Side-chain swaps in a nanobody designed against a DUF4404 protein

The target was a DUF4404 domain-containing protein from Rhodobacterales, possibly a single domain of it: MTDQQKRISELTARINAAEPGTRHGLQPELERLIHELEAASAPVPPELRDLNETLLGEAIEAQFDNMPV

The starting nanobody, numbered sequentially along its chain, was: QVQLQESGGGLVQPGGSLRLSCAASGRTFSTFVMGWFRQAPGKGREFVASIRTRDGSTDYTDSVKGRFTISRDNAKNTMYLQMNNLKPEDTATYYCARGGPVIYDFTEENFQHWGQGTQVTVSS

A model of the two together, with the target as the first chain:
């Protein structure tokens, strides 16, 4: 497993294991990893881009969940 | 929370067929990899088959290629394992598992959500 593949595997495992209401906190790390892959001209699995969009949406939902009723 | 529930196990004669089902519940906002693992008595849990929800691509361990088919029904949030030409060495507890969207190595450490298992026994 390459160093890049190890980083991808570890981050996505952390995201997959985390609670859906809080996993969006890992979105900045995922975006940074995608940027680093692009800067290195390395392949970016499309699933990472999809996951990044999903986490952004979850961050918006977390704002509503934290709002007073 | 992801919850996984297997069904369809049982006792079957060699050469027979079984279809396992894995119903998933809980919220999901992303693509992921679903898989089947199995554990024979006294052995570790081993990979059998996987399917990626994004594009339906599949992977199989060599000993089941051509005999087992993994599939999914996204409308029912259910994964299936069609097991044909069953052999005594296929006897095991079969586990449904879910990993993240990208897995390079199909080991149990890369799957974070597991069902309770269903027993498959192949005996004459």
């Amino acid at each position: 497993m390459t160093d890049q593949q190890k980083r991808i595997s570890e981050l996505t495992a952390r995201i997959n294991a985390a609670e859906p209401g809080t996993r969006h906190g890992l979105q900045p790390e995922l975006e940074r990893l995608i940027h680093e892959l692009e800067a290195a001209s390395a392949p970016v699995p499309p699933e990472l881009r999809d996951l990044n969009e999903t986490l952004l949406g979850e961050a918006i939902e977390a704002q509503f969940d934290n709002m007073p009723v | 929370q992801v919850q996984l529930q297997e069904s369809g196990g049982g006792l079957v004669q060699p050469g027979g067929s079984l279809r396992l089902s894995c119903a998933a519940s809980g919220r999901t906002f992303s693509t992921f990899v679903m898989g089947w693992f199995r554990q024979a008595p006294g052995k570790g849990r081993e990979f059998v088959a996987s399917i990626r929800t994004r594009d339906g691509s599949t992977d199989y361990t060599d000993s089941v290629k051509g005999r087992f088919t993994i599939s999914r029904d996204n409308a029912k949030n259910t994964m299936y394992l069609q097991m044909n030409n069953l052999k005594p060495e296929d006897t095991a507890t079969y586990y449904c598992a879910r990993g993240g969207p990208v897995i390079y190595d199909f080991t149990e450490e890369n799957f974070q959500h597991w069902g309770q298992g269903t027993q498959v026994t192949v005996s004459s």

All structures and binding effects described here were predicted by computer, and none was measured in an experiment.

Round 1 made the double swap V102E/Y104V in the binder's CDR3. V102 had rested against target I8, P45, E47 and L48, and Y104 against target Q5 and I8. Predicted recognition of the target was far poorer than for the starting design, which remained the baseline. The variant could not be placed reliably on the target. Glutamate may have been unwelcome among nonpolar groups and beside an acid, and valine may have been too short to replace a ring.

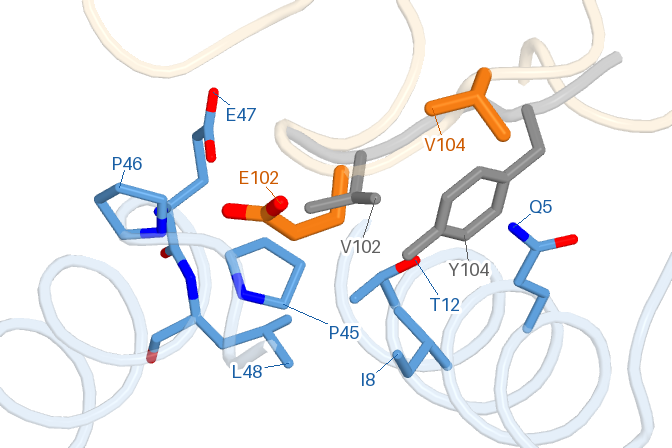
V102E/Y104V laid onto the earlier pose near target Q5, I8, P45, E47 and L48, with old side chains gray, new ones orange and target residues blue. Each close-up shows one of several predicted models, with close polar atoms joined by dashes; the text counts only contacts that most of the models share.

Round 2 tried F29H/G99L. In CDR1, F29 had leaned on target T54 and hydrogen-bonded to it through the backbone, while G99 in CDR3 had only grazed target N16. The variant was predicted to be a much looser binder than the baseline and was dropped. No dependable complex emerged. Histidine is more polar than phenylalanine, and leucine needs room and backbone angles that a glycine site may not offer, so either could have been responsible.

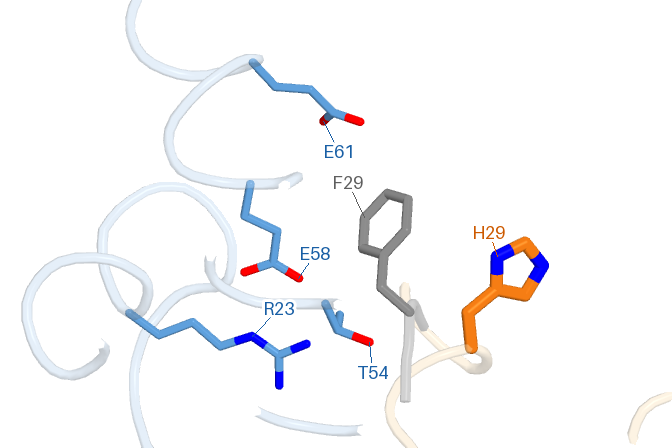
F29H superposed on the earlier pose, with target R23, T54, E58 and E61.

Round 3 combined R54Y/V102P/Y104K. R54 in CDR2 had lain against target P46 and E47 and formed a salt bridge with target D50, while V102 and Y104 shared target I8. Computed affinity turned out far lower, so the baseline stood. The binding geometry was unresolved. The swaps removed a complementary charge, constrained the CDR3 backbone and exchanged a ring for a charged chain, and their effects could not be separated.

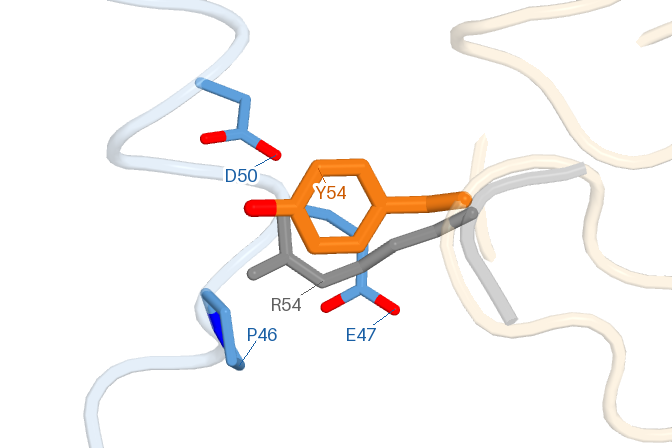
R54Y set onto the earlier pose beside target P46, E47 and D50.

Round 4 introduced T28S/T31L/P101V. In CDR1, T28 had made no lasting contact and T31 had merely brushed target E47 and D50. P101 in CDR3 had sat against target T12, E47 and L51. After these swaps the binder was predicted to bind tighter, and it became the baseline. S28 hydrogen-bonded to target R23, L31 reached target D50 and T54, and V101 kept proline's partners. Elsewhere, binder R27 gained a salt bridge with target E58, F32 met target N16, and R54 settled against target D50. Leucine's longer nonpolar reach plausibly helped, though no swap was tested alone.

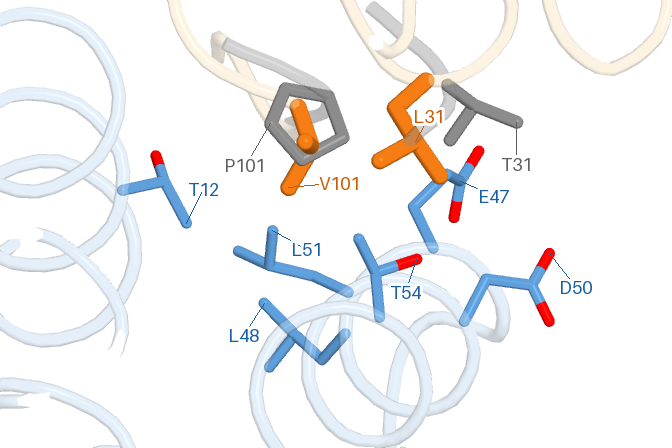
P101V and T31L with target T12, E47, L48, D50, L51 and T54.

Round 5 made the single swap R52K in CDR2, where arginine had scarcely reached target E47. The computed verdict was improved binding, and K52 was carried forward. Lysine formed a salt bridge with that glutamate. Both side chains are positive, so the gain probably came from geometry, with lysine's compact tip fitting where arginine's broad one had not.

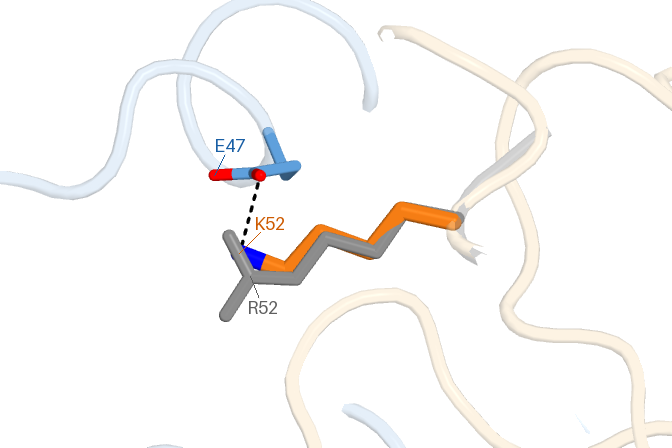
R52K next to target E47.

Round 6 tested Y104F. The binder's tyrosine by then covered target M1, Q5 and I8. In the model, this swap lowered affinity sharply, and it was not kept. F104 still touched target Q5 and I8, but no longer M1. Binder V102 gained a backbone hydrogen bond to target T12, L31 lost target T54, and R98 no longer sat near the like-charged target R23. The hydroxyl may have helped seat the ring, but it had shown no hydrogen bond, and the contacts did not explain so large a loss.

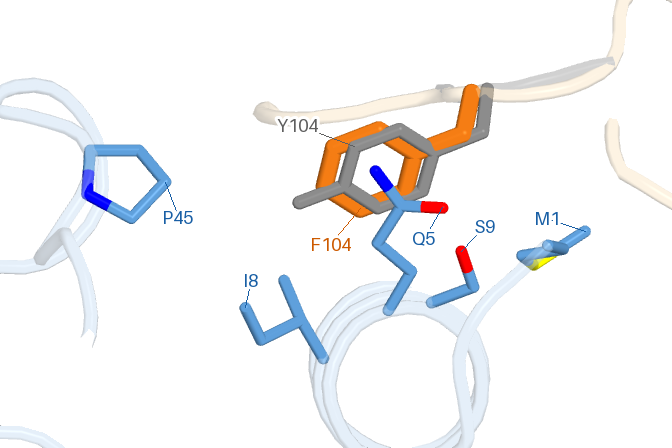
Y104F with target M1, Q5, I8, S9 and P45.

Round 7 changed CDR3 with G99W/V102N/Y104M. The backbone of G99 had hydrogen-bonded to target N16, V102 had touched target I8 and P45, and Y104 had covered target M1, Q5 and I8. Modelled recognition was much poorer, and the baseline was retained. No trustworthy pose was found. Bulk at 99, polarity at 102 and loss of the tyrosine were all plausible causes.

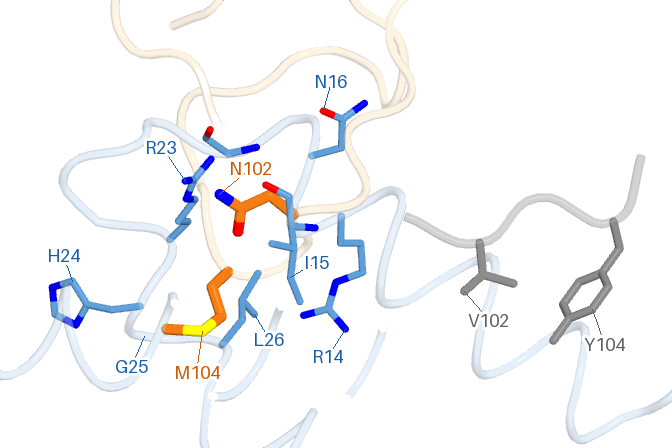
Y104M and V102N overlaid on the earlier pose, with target residues including R14, I15, N16 and R23.

Round 8 tried V102H alone, replacing the binder valine that lay against target I8 and P45. The result was expected to be a far looser binder than the baseline, and it was discarded. Its position on the target was uncertain. A larger, more polar ring probably fitted badly in a spot suited to a small nonpolar side chain.

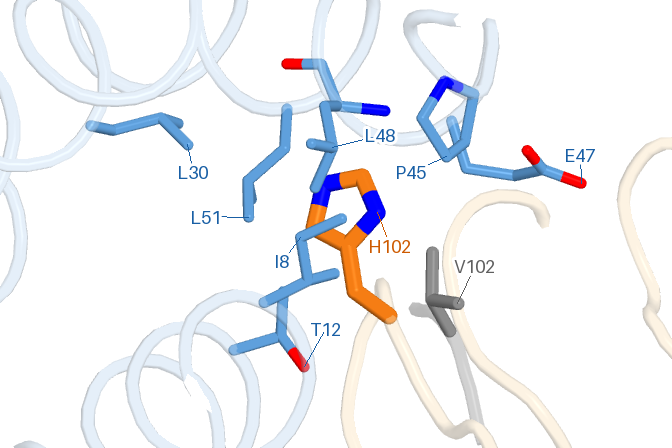
V102H placed on the earlier pose among target residues including I8, T12, P45, L48 and L51.

Round 9 made the swap S28G in CDR1, where serine had hydrogen-bonded to target R23. Predicted affinity turned out essentially unchanged, and the baseline kept S28. Glycine made no persistent contact. The hydrogen bond was apparently worth little, as is common when water can satisfy both partners equally well.

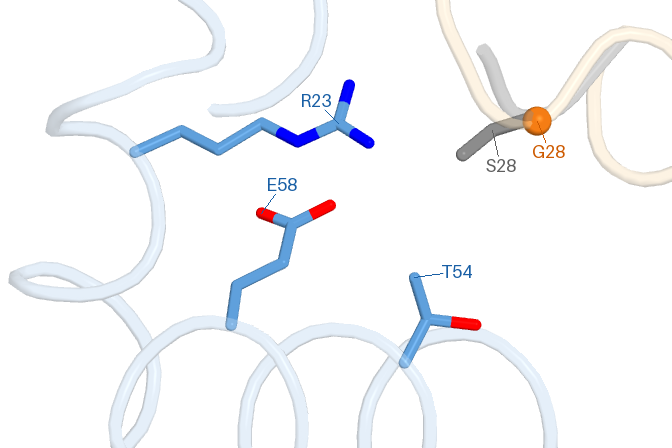
S28G with target R23, T54 and E58.

Round 10 paired R27S/D105E. R27 in CDR1 had formed a salt bridge with target E61, and D105 in CDR3 had lacked a regular partner. After the two swaps the binder was predicted to bind tighter, and both entered the baseline. S27 just brushed target P20, and E105 just brushed target M1. Binder L31 lost its contact with target T54, while R98 was no longer close to target R23. Relief of that repulsion might have helped, although it had also occurred in round 6 without an overall gain. Neither swap could be credited alone, but the salt bridge appeared dispensable.

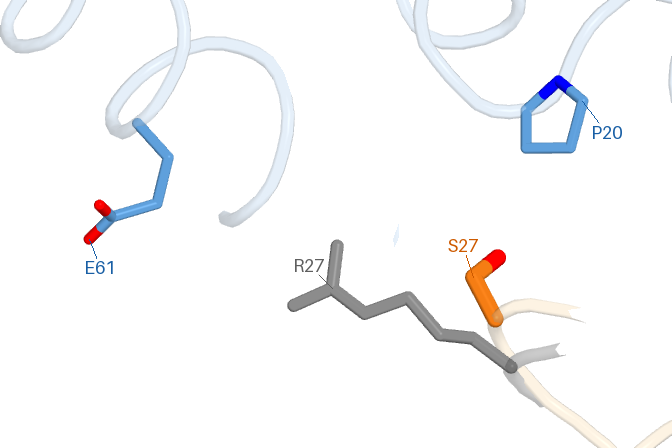
R27S with target P20 and E61.

Round 11 tested F32A in CDR1, where the ring had pressed against target N16. The predicted verdict was improved binding, making this the new baseline. A32 had no stable contact, and binder G99 lost its backbone hydrogen bond to target N16. Lost contacts did not explain a gain, but removing the ring may have eased crowding around that asparagine.

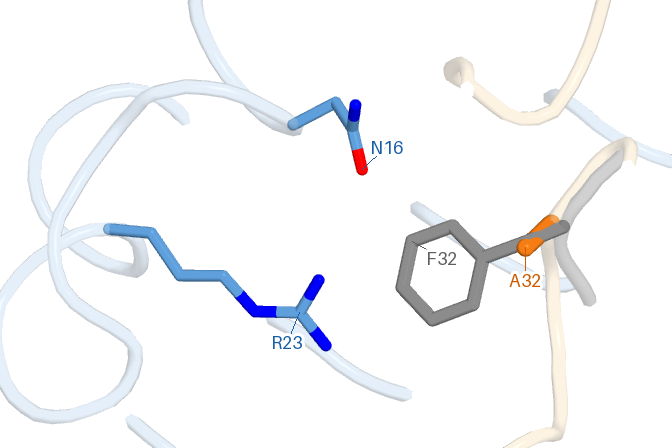
F32A with target N16 and R23.

Round 12 combined R54M/Y104F. Binder R54 had lain along target D50 and paired with its charge, and Y104 had contacted target M1, Q5 and I8. Together the swaps greatly lowered predicted affinity, and neither was kept. The model settled on no convincing arrangement. Methionine cannot form a salt bridge, but Y104F had already been costly alone, so the importance of R54 remained unproven.

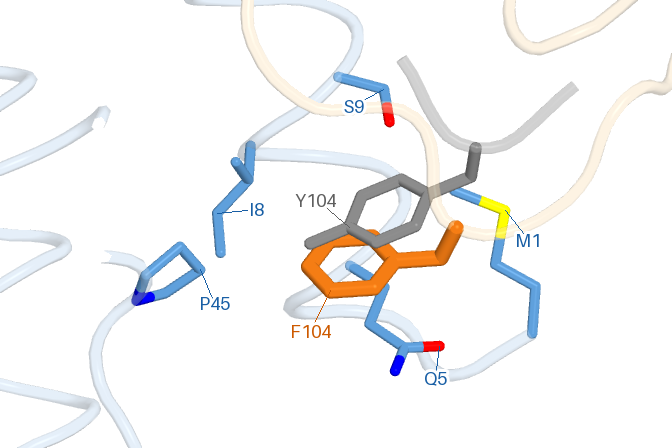
Y104F shown against target M1, Q5, I8, S9 and P45.

Round 13 tried L31T/R98K/Y104F. Binder L31 by then touched target D50, L51 and T54, R98 in CDR3 hydrogen-bonded to target N16, partly through the backbone, and Y104 had its usual partners. Computed recognition was far poorer, leaving the baseline in place. No reliable complex was obtained. Threonine offers less nonpolar surface than leucine, and lysine fewer hydrogen-bonding groups than arginine, but Y104F again obscured their contributions.

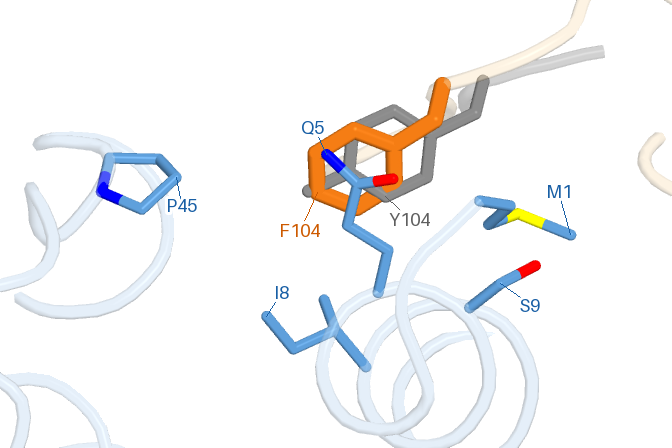
The Y104F swap amid target M1, Q5, I8, S9 and P45.

Round 14 made the single swap V102F. The binder's valine had touched target I8 and formed a backbone hydrogen bond to target T12. This variant was modelled as a much looser binder than the baseline and was set aside. F102 kept both contacts and added target Q5 and S9. However, binder Y104 traded target Q5 and I8 for S9, and V101 lost target L51. The ring appeared to gain its contacts by displacing its neighbors, which, like V102H, suggested limited room here.

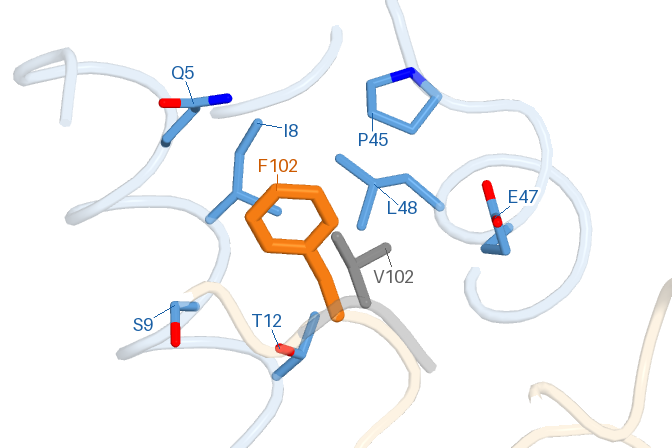
V102F with target residues including Q5, I8, S9 and T12.

Round 15 tested L31F in CDR1, where leucine had nestled against target D50, L51 and T54. Expected affinity turned out far lower, so L31 stayed. The variant could not be positioned with any certainty. Both residues are hydrophobic, which pointed to shape: a broad, rigid ring probably could not fit against the helix as leucine had.

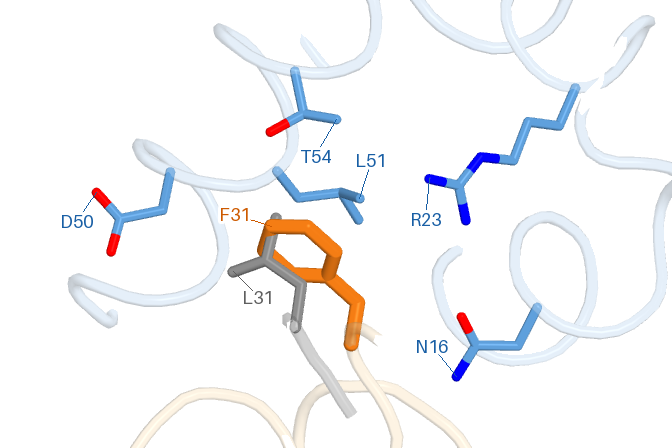
L31F with target N16, R23, D50, L51 and T54.

Round 16 paired K52R/Y104I. Binder K52 had lain against target E47 in a salt bridge, and Y104 had spanned target M1, Q5 and I8. After these swaps the binder was predicted to bind much more loosely, and the baseline was unchanged. No credible pose resulted. K52R reversed the favorable swap of round 5, and isoleucine lacks tyrosine's ring and hydroxyl, so both may have contributed.

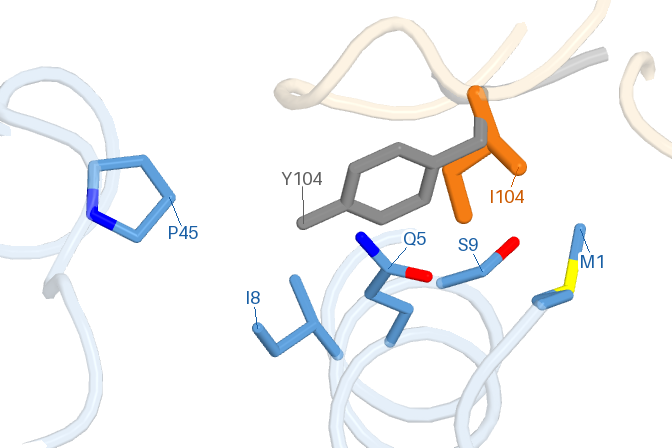
Y104I with target M1, Q5, I8, S9 and P45.

The best design overall came from round 11 and carried R27S/T28S/T31L/F32A/R52K/P101V/D105E. It had a well-defined modelled interface and was predicted to bind far better than the starting nanobody.

Its sequence was: QVQLQESGGGLVQPGGSLRLSCAASGSSFSLAVMGWFRQAPGKGREFVASIKTRDGSTDYTDSVKGRFTISRDNAKNTMYLQMNNLKPEDTATYYCARGGVVIYEFTEENFQHWGQGTQVTVSS

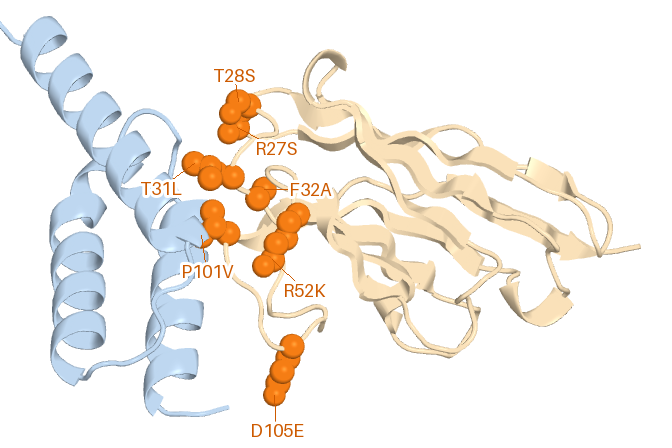
The whole final complex, with the target pale blue, the binder pale orange and side chains that differ from the start as orange spheres.

The predictions favored a binder whose CDR3 fitted closely against the target's helices. Binder position 102 needed a small nonpolar side chain against target I8, where valine clearly outperformed histidine and phenylalanine. Position 104 needed tyrosine over target M1, Q5 and I8, since every variant lacking it fared far worse. Binder V101 and L31 covered target L51 and its surroundings, although both had arrived in one combined swap.

The target's acidic residues were best matched by positive partners, with binder K52 preferred over arginine at target E47, and binder R54 paired with target D50. Binder R98, Q112 and H113 hydrogen-bonded to target N16, though none was tested alone, and alanine beat phenylalanine at binder position 32 nearby. Contacts from binder positions 27 and 28 appeared expendable. The changes to avoid, on these predictions, were rings at 31 or 102 and any replacement of Y104, with caution also about polar side chains at 102 and bulk at G99.